A binder at this site on a bacterial acylphosphatase faces mixed chemistry. Loops carrying acidic side chains, an arginine and exposed backbone groups run beside nonpolar surface, and any polar group that the binder covers needs a partner in place of water. The binder is an antibody Fv with a heavy chain (HC) and a light chain (LC). Every complex here is a computed model, and every outcome is predicted rather than measured.

Target sequence: MKRFRAVVRGRVQGVGFRYYTQEKAMSLGLVGYVRNRPDRTVEVIAEGPADTMEEFLRWLHQGPSSASVTRVHVYWQTPQYEFDTFEVRF

Starting design: VH: QVQLVQSGAEVKKPGSSVKVSCKASGGSFINYGMHWVRQAPGQGLEWIGRILPVFDRSNYNQKFKGRATITADKSTSTAYMELSSLRSEDTAVYYCARVTSTMGGAFAYWGQGTLVTVSS VL: QIQLTQSPSSLSASVGDRVTITCSASSSNSDIYWYQQKPGKAPKAWIYYTSFLISGVPSRFSGSGSGTDYTLTISSLQPEDFATYYCQQSNKGIVTFGGGTKVEIK

Numbering is sequential along each chain and follows no antibody scheme. Binder residues carry HC or LC, and unprefixed residues belong to the target.

In the starting design, the first running best, D84 forms a salt bridge with HC R50 and hydrogen bonds with HC H35 and the HC G33 backbone. HC F55 lies against M1, V31, G48 and P49, while HC N31 and HC Y32 cover M26. The third HC loop and LC Y49 meet the stretch from E87 to R89.

HC L52V ranks about level with the running best, which stays in place. Leucine, in the second HC loop, rests on V31 and D84. The shorter valine only grazes these and F83, and HC F55 loses P49, so some packing here appears dispensable.

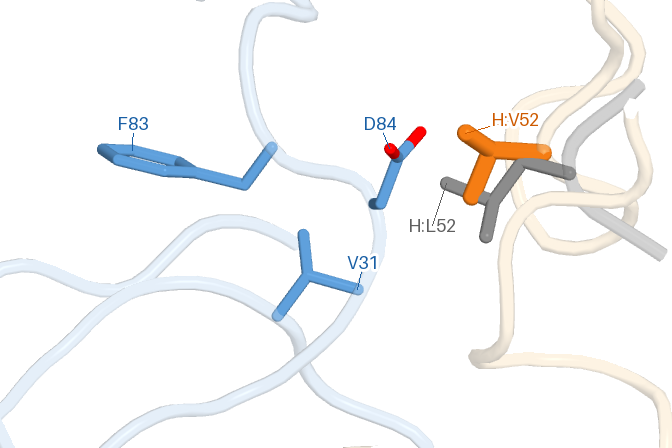
HC L52V near V31, F83 and D84, with the old side chain gray, the new one orange and the target's residues blue. In every panel, a dashed line is a polar contact in that particular model; the discussion ignores those that don't recur across predictions.

With HC N31R, computed binding goes down. In the first HC loop, arginine lies against M26 and hydrogen-bonds to its backbone just as asparagine does. The bond from the binder's backbone to T85 disappears, however, which may account for the drop.

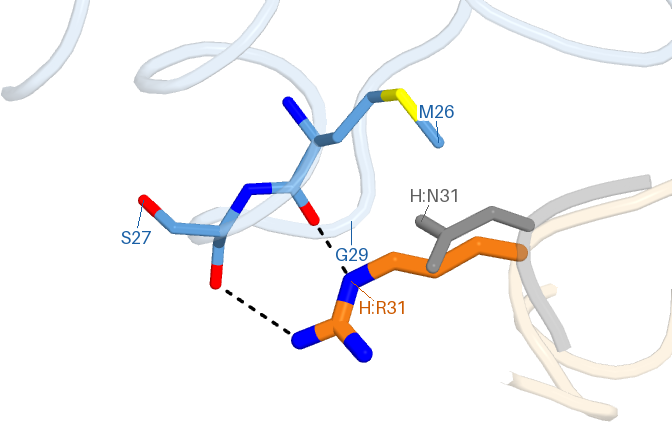
HC N31R beside M26, S27 and G29.

LC Y49E ranks lower. The tyrosine, in the second LC loop, hydrogen-bonds to both E87 and R89, as suits a hydroxyl that can donate and accept. Glutamate loses those bonds and puts a negative charge near E87, where it is probably repelled.

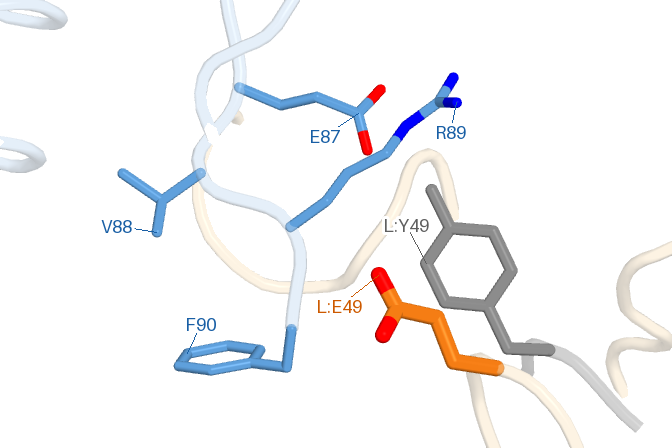
LC Y49E with E87, V88, R89 and F90.

HC L52K sends computed binding sharply down. Lysine still contacts D84 and gains a hydrogen bond to the F83 backbone, but it gives up V31, and HC N31 loses its bond to M26. Since valine is tolerated with little packing, the likelier problem is a long, charged side chain in a partly nonpolar space.

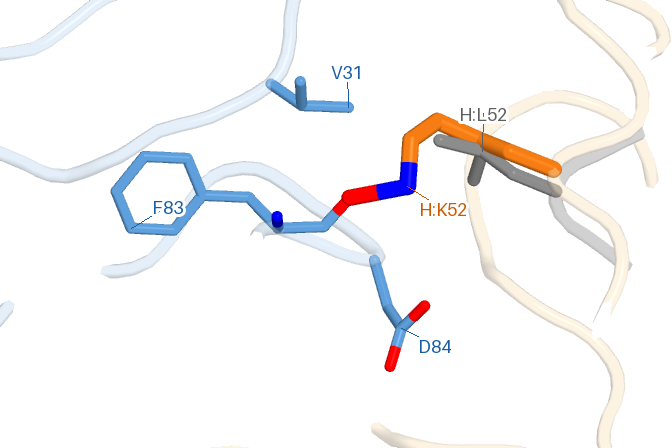
HC L52K among V31, F83 and D84.

The variant HC N31V ranks below the running best. Valine keeps the backbone bond to T85 and touches G29, but loses both the packing and the hydrogen bond at M26. Taken with the arginine result, this suggests that asparagine fits because it lets the residue hold M26 and T85 together.

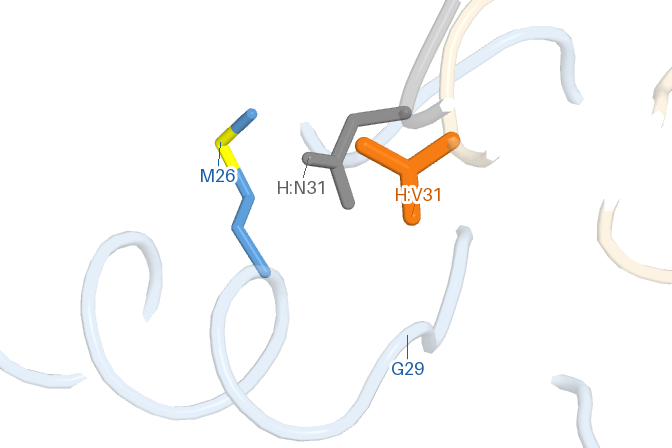
HC N31V next to M26 and G29.

HC S101I/LC Y49H ranks far lower. The serine, in the third HC loop, hydrogen-bonds to Q22 and pairs backbone to backbone with V88. Isoleucine is bulkier and nonpolar, and histidine may not span E87 and R89 as tyrosine does. The variant has no reliable modeled position on the target, so its contacts are unknown and neither change can be singled out.

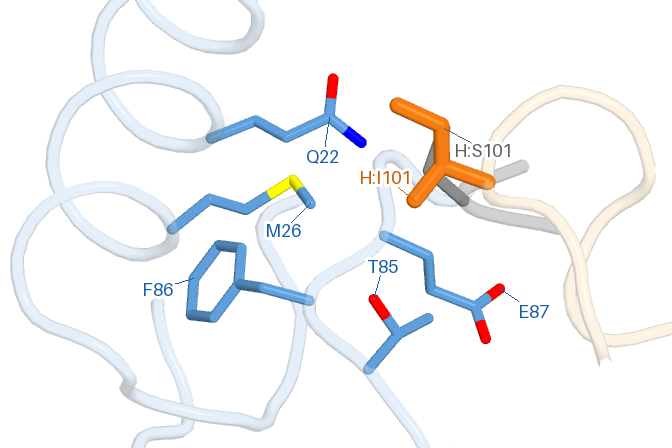
HC S101I with Q22, M26, T85, F86 and E87.

Computed binding falls steeply with HC R50H. Arginine reaches from the second HC loop to pair with D84 and hydrogen-bond to the Y81 backbone. Histidine, shorter and mostly neutral, presumably cannot do the same, though the complex is too uncertain to show this.

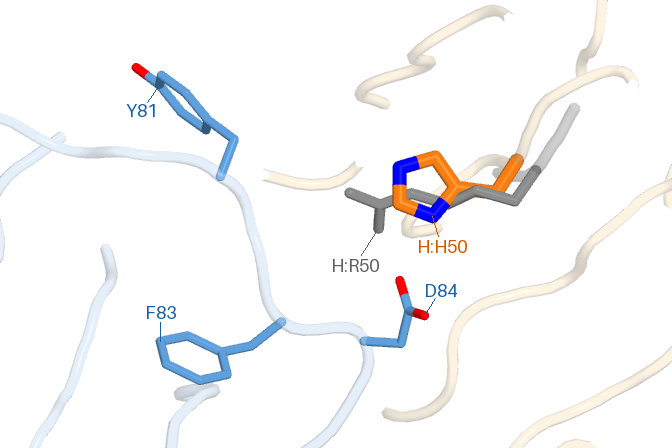
HC R50H near Y81, F83 and D84.

HC R50D/HC R57L ranks far below the running best. The changes replace the salt-bridge partner of D84 and the arginine that rests on Y81. No dependable arrangement emerges. Repulsion between the new aspartate and D84 is a plausible cause, but the leucine's share is unknown.

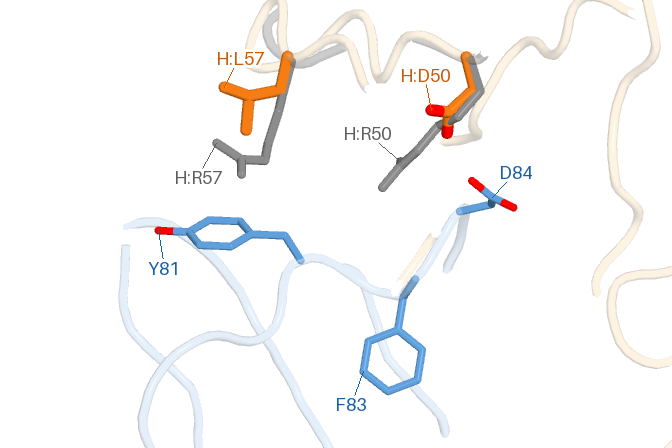
HC R50D/HC R57L laid onto the earlier design's pose, with Y81, F83 and D84.

For HC S101F/LC Y49R, computed binding goes down. Phenylalanine trades serine's bonds to Q22 and V88 for packing against Q22 and M26. Arginine forms a salt bridge with E87 but also lies against the positively charged R89. Either the lost hydrogen bonds or this repulsion could outweigh the new contacts.

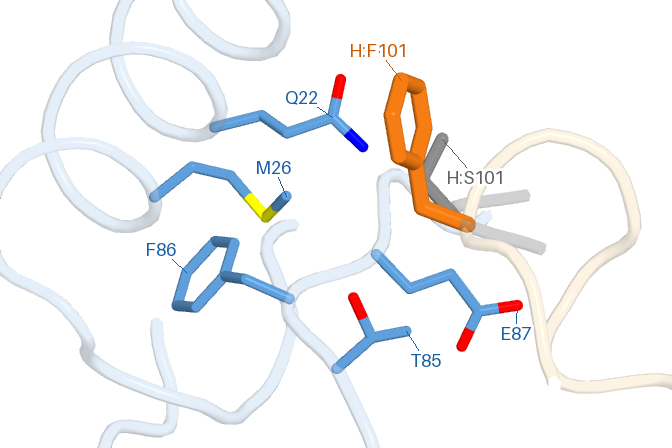
HC S101F beside Q22, M26, T85, F86 and E87.

HC N31W/LC Y49D ranks much lower. Its placement is unresolved, so only the old contacts offer clues. Tryptophan may be too large for asparagine's place by M26 and T85, and aspartate would bring negative charge toward E87 as glutamate does.

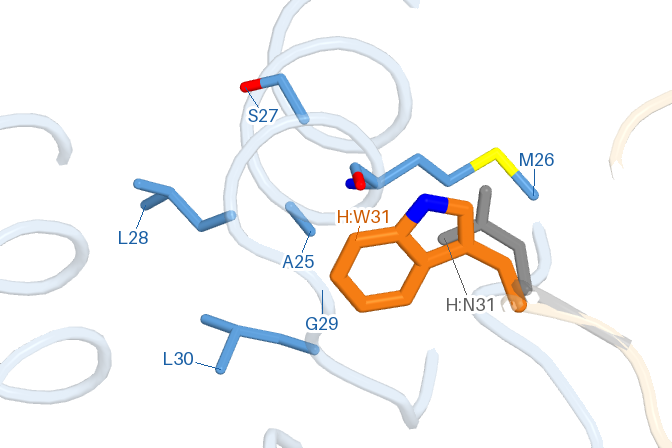
HC N31W laid onto the earlier design's pose, with the target's A25 through L30.

HC Y32T/HC R57W lowers computed binding. Tyrosine covers M26 and T85, which the smaller threonine hardly reaches, while tryptophan keeps arginine's contact with Y81. Elsewhere, HC N31 loses its bond to T85 and HC V54 leaves G29, although HC R50 gains a bond to the F83 backbone and HC S101 meets T85. A loosened first HC loop may be responsible, but the changes are not tested apart.

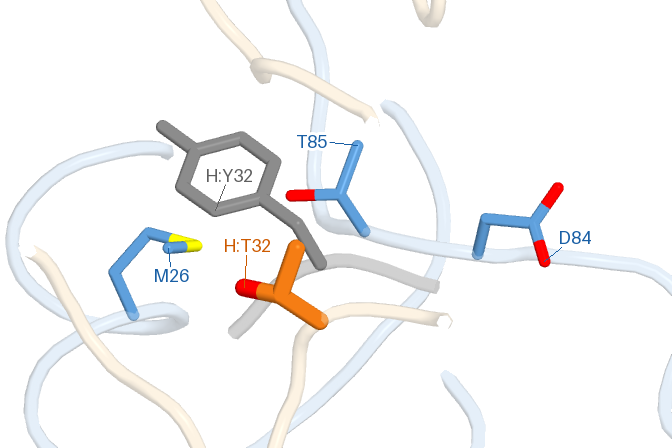
HC Y32T with M26, D84 and T85.

HC S101L/LC G93N ranks lower. Leucine lies on M26 and T85 without serine's bonds to Q22 and V88. In the third LC loop, where glycine makes only faint contact, asparagine bonds to the backbone of Y81 and E82. Other contacts shift too: HC N31 gains G29 and L30, HC V54 moves from G29 to P49, HC F55 loses P49 and HC L52 loses D84. The added bonds apparently fail to repay what is disturbed.

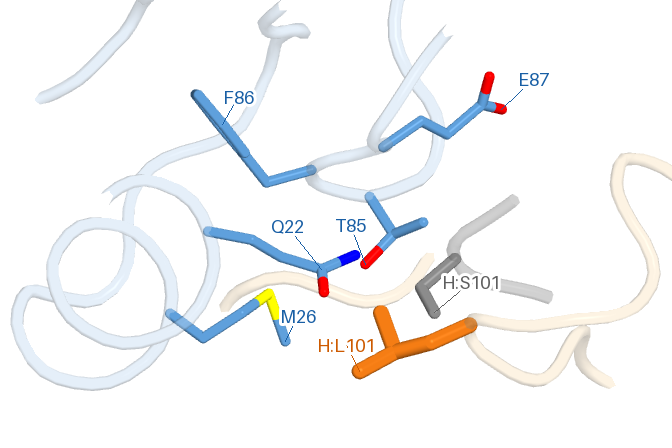
HC S101L near Q22, M26, T85, F86 and E87.

HC R50N ranks far lower than the running best. Asparagine can form hydrogen bonds but lacks the charge and reach that arginine brings to D84 and Y81. The model settles on no trustworthy placement, as with the other replacements here, which suggests that the salt bridge anchors the complex.

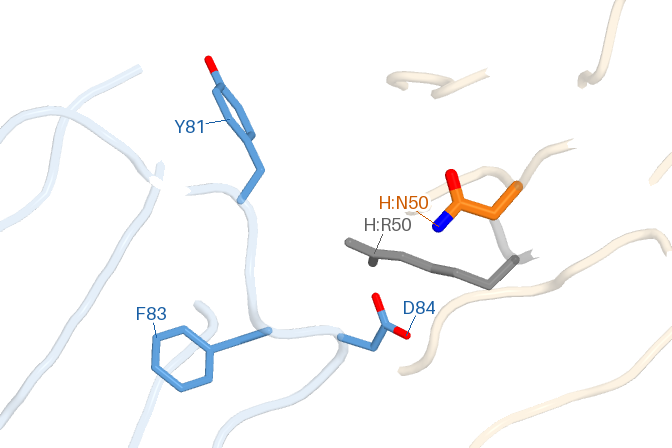
HC R50N beside Y81, F83 and D84.

With HC T102Y, computed binding goes up sharply, and this variant becomes the running best. Threonine, in the third HC loop, just brushes V88. Tyrosine extends to E87, V88 and F90, still only lightly, and HC V99 loses its contact with T85. The ring may shield more of the target's surface, but the contacts do not explain so large a gain.

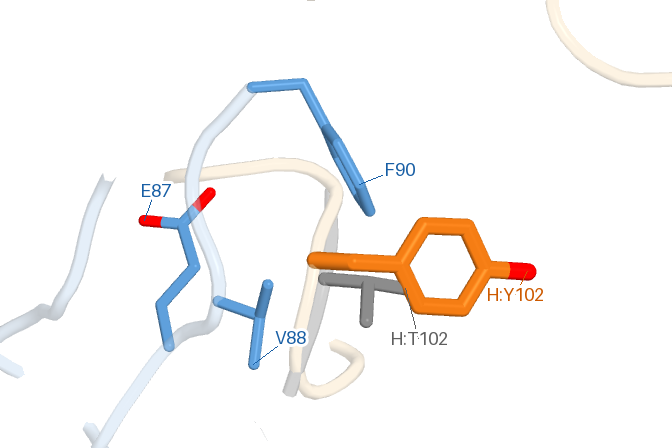
HC T102Y with E87, V88 and F90.

LC N29I/LC F52R, added to HC T102Y, ranks higher, and both changes are carried forward. Neither asparagine nor isoleucine at position 29, in the first LC loop, holds a lasting target contact. Nor does LC F52 in the second loop, whereas the new arginine hydrogen-bonds to the backbone of F90. HC R50 recovers the Y81 bond seen in the starting design, and HC L52 loses V31. The arginine is the likelier contributor, though no variant isolates it.

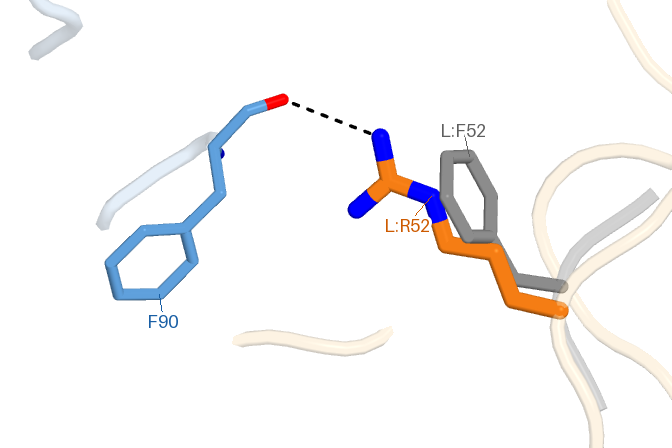
LC F52R next to F90.

HC R57Y raises computed binding and joins the running best. Tyrosine lies against Y81 as arginine does, and now HC F55 also reaches Y81 while LC K92 meets Q80. The gain may come from aromatic rings gathering around Y81.

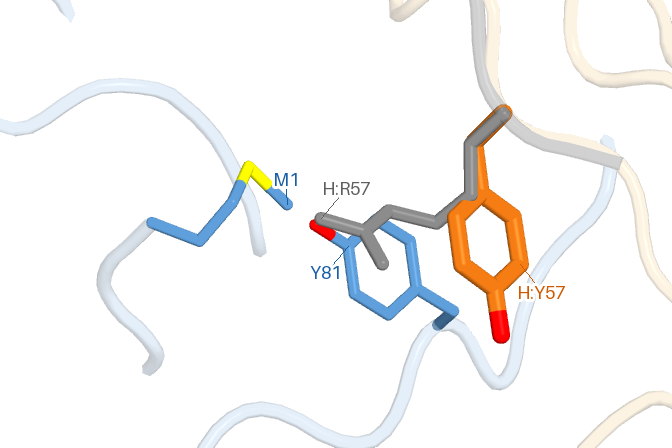
HC R57Y near M1 and Y81.

HC L52N/LC K92T ranks far lower. Asparagine gives up leucine's packing on D84 and only skims V31 and F83, while threonine loses Q80 and scarcely meets E82. Packing also disappears between HC F55 and Y81, HC V99 and D84, and LC Y49 and R89. A penalty for polarity at HC position 52 would fit the valine and lysine results, but the LC change may contribute.

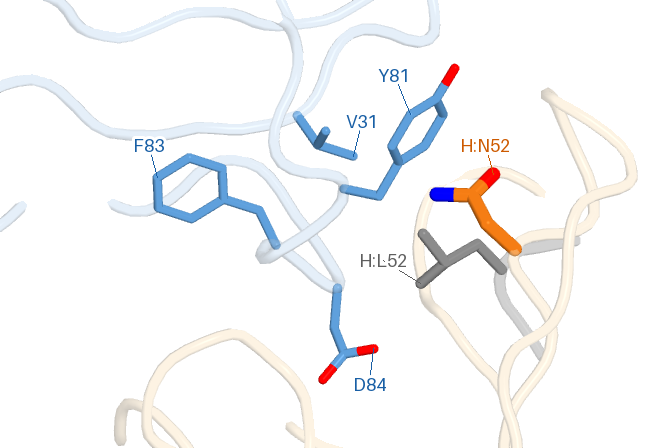
HC L52N among V31, Y81, F83 and D84.

The best design overall carries HC R57Y/HC T102Y/LC N29I/LC F52R. It ranks far higher than the start, and its interface is predicted with confidence.

Final design: VH: QVQLVQSGAEVKKPGSSVKVSCKASGGSFINYGMHWVRQAPGQGLEWIGRILPVFDYSNYNQKFKGRATITADKSTSTAYMELSSLRSEDTAVYYCARVTSYMGGAFAYWGQGTLVTVSS VL: QIQLTQSPSSLSASVGDRVTITCSASSSISDIYWYQQKPGKAPKAWIYYTSRLISGVPSRFSGSGSGTDYTLTISSLQPEDFATYYCQQSNKGIVTFGGGTKVEIK

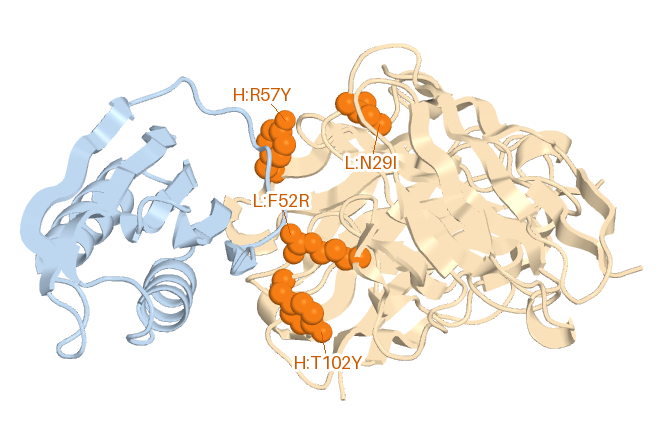
The whole final complex, with the target pale blue, the binder pale orange and the side chains that differ from the start as orange spheres.

The predictions favor a binder built around D84, with arginine at HC 50 for the salt bridge, hydrogen bonds from HC G33 and HC H35, and a nonpolar leucine or valine at HC 52. They favor asparagine at HC 31 to link M26 and T85, and tyrosine at LC 49 between the opposite charges of E87 and R89. Tyrosine is also preferred at HC 102 and at HC 57, where it shares Y81 with HC F55. Serine at HC 101, tyrosine at HC 32 and arginine at LC 52 look favorable, though only from paired changes. The predictions argue against removing the positive partner of D84, placing a charged or polar side chain at HC 52, putting an acid near E87 and, less certainly, crowding HC 101 with a large nonpolar group.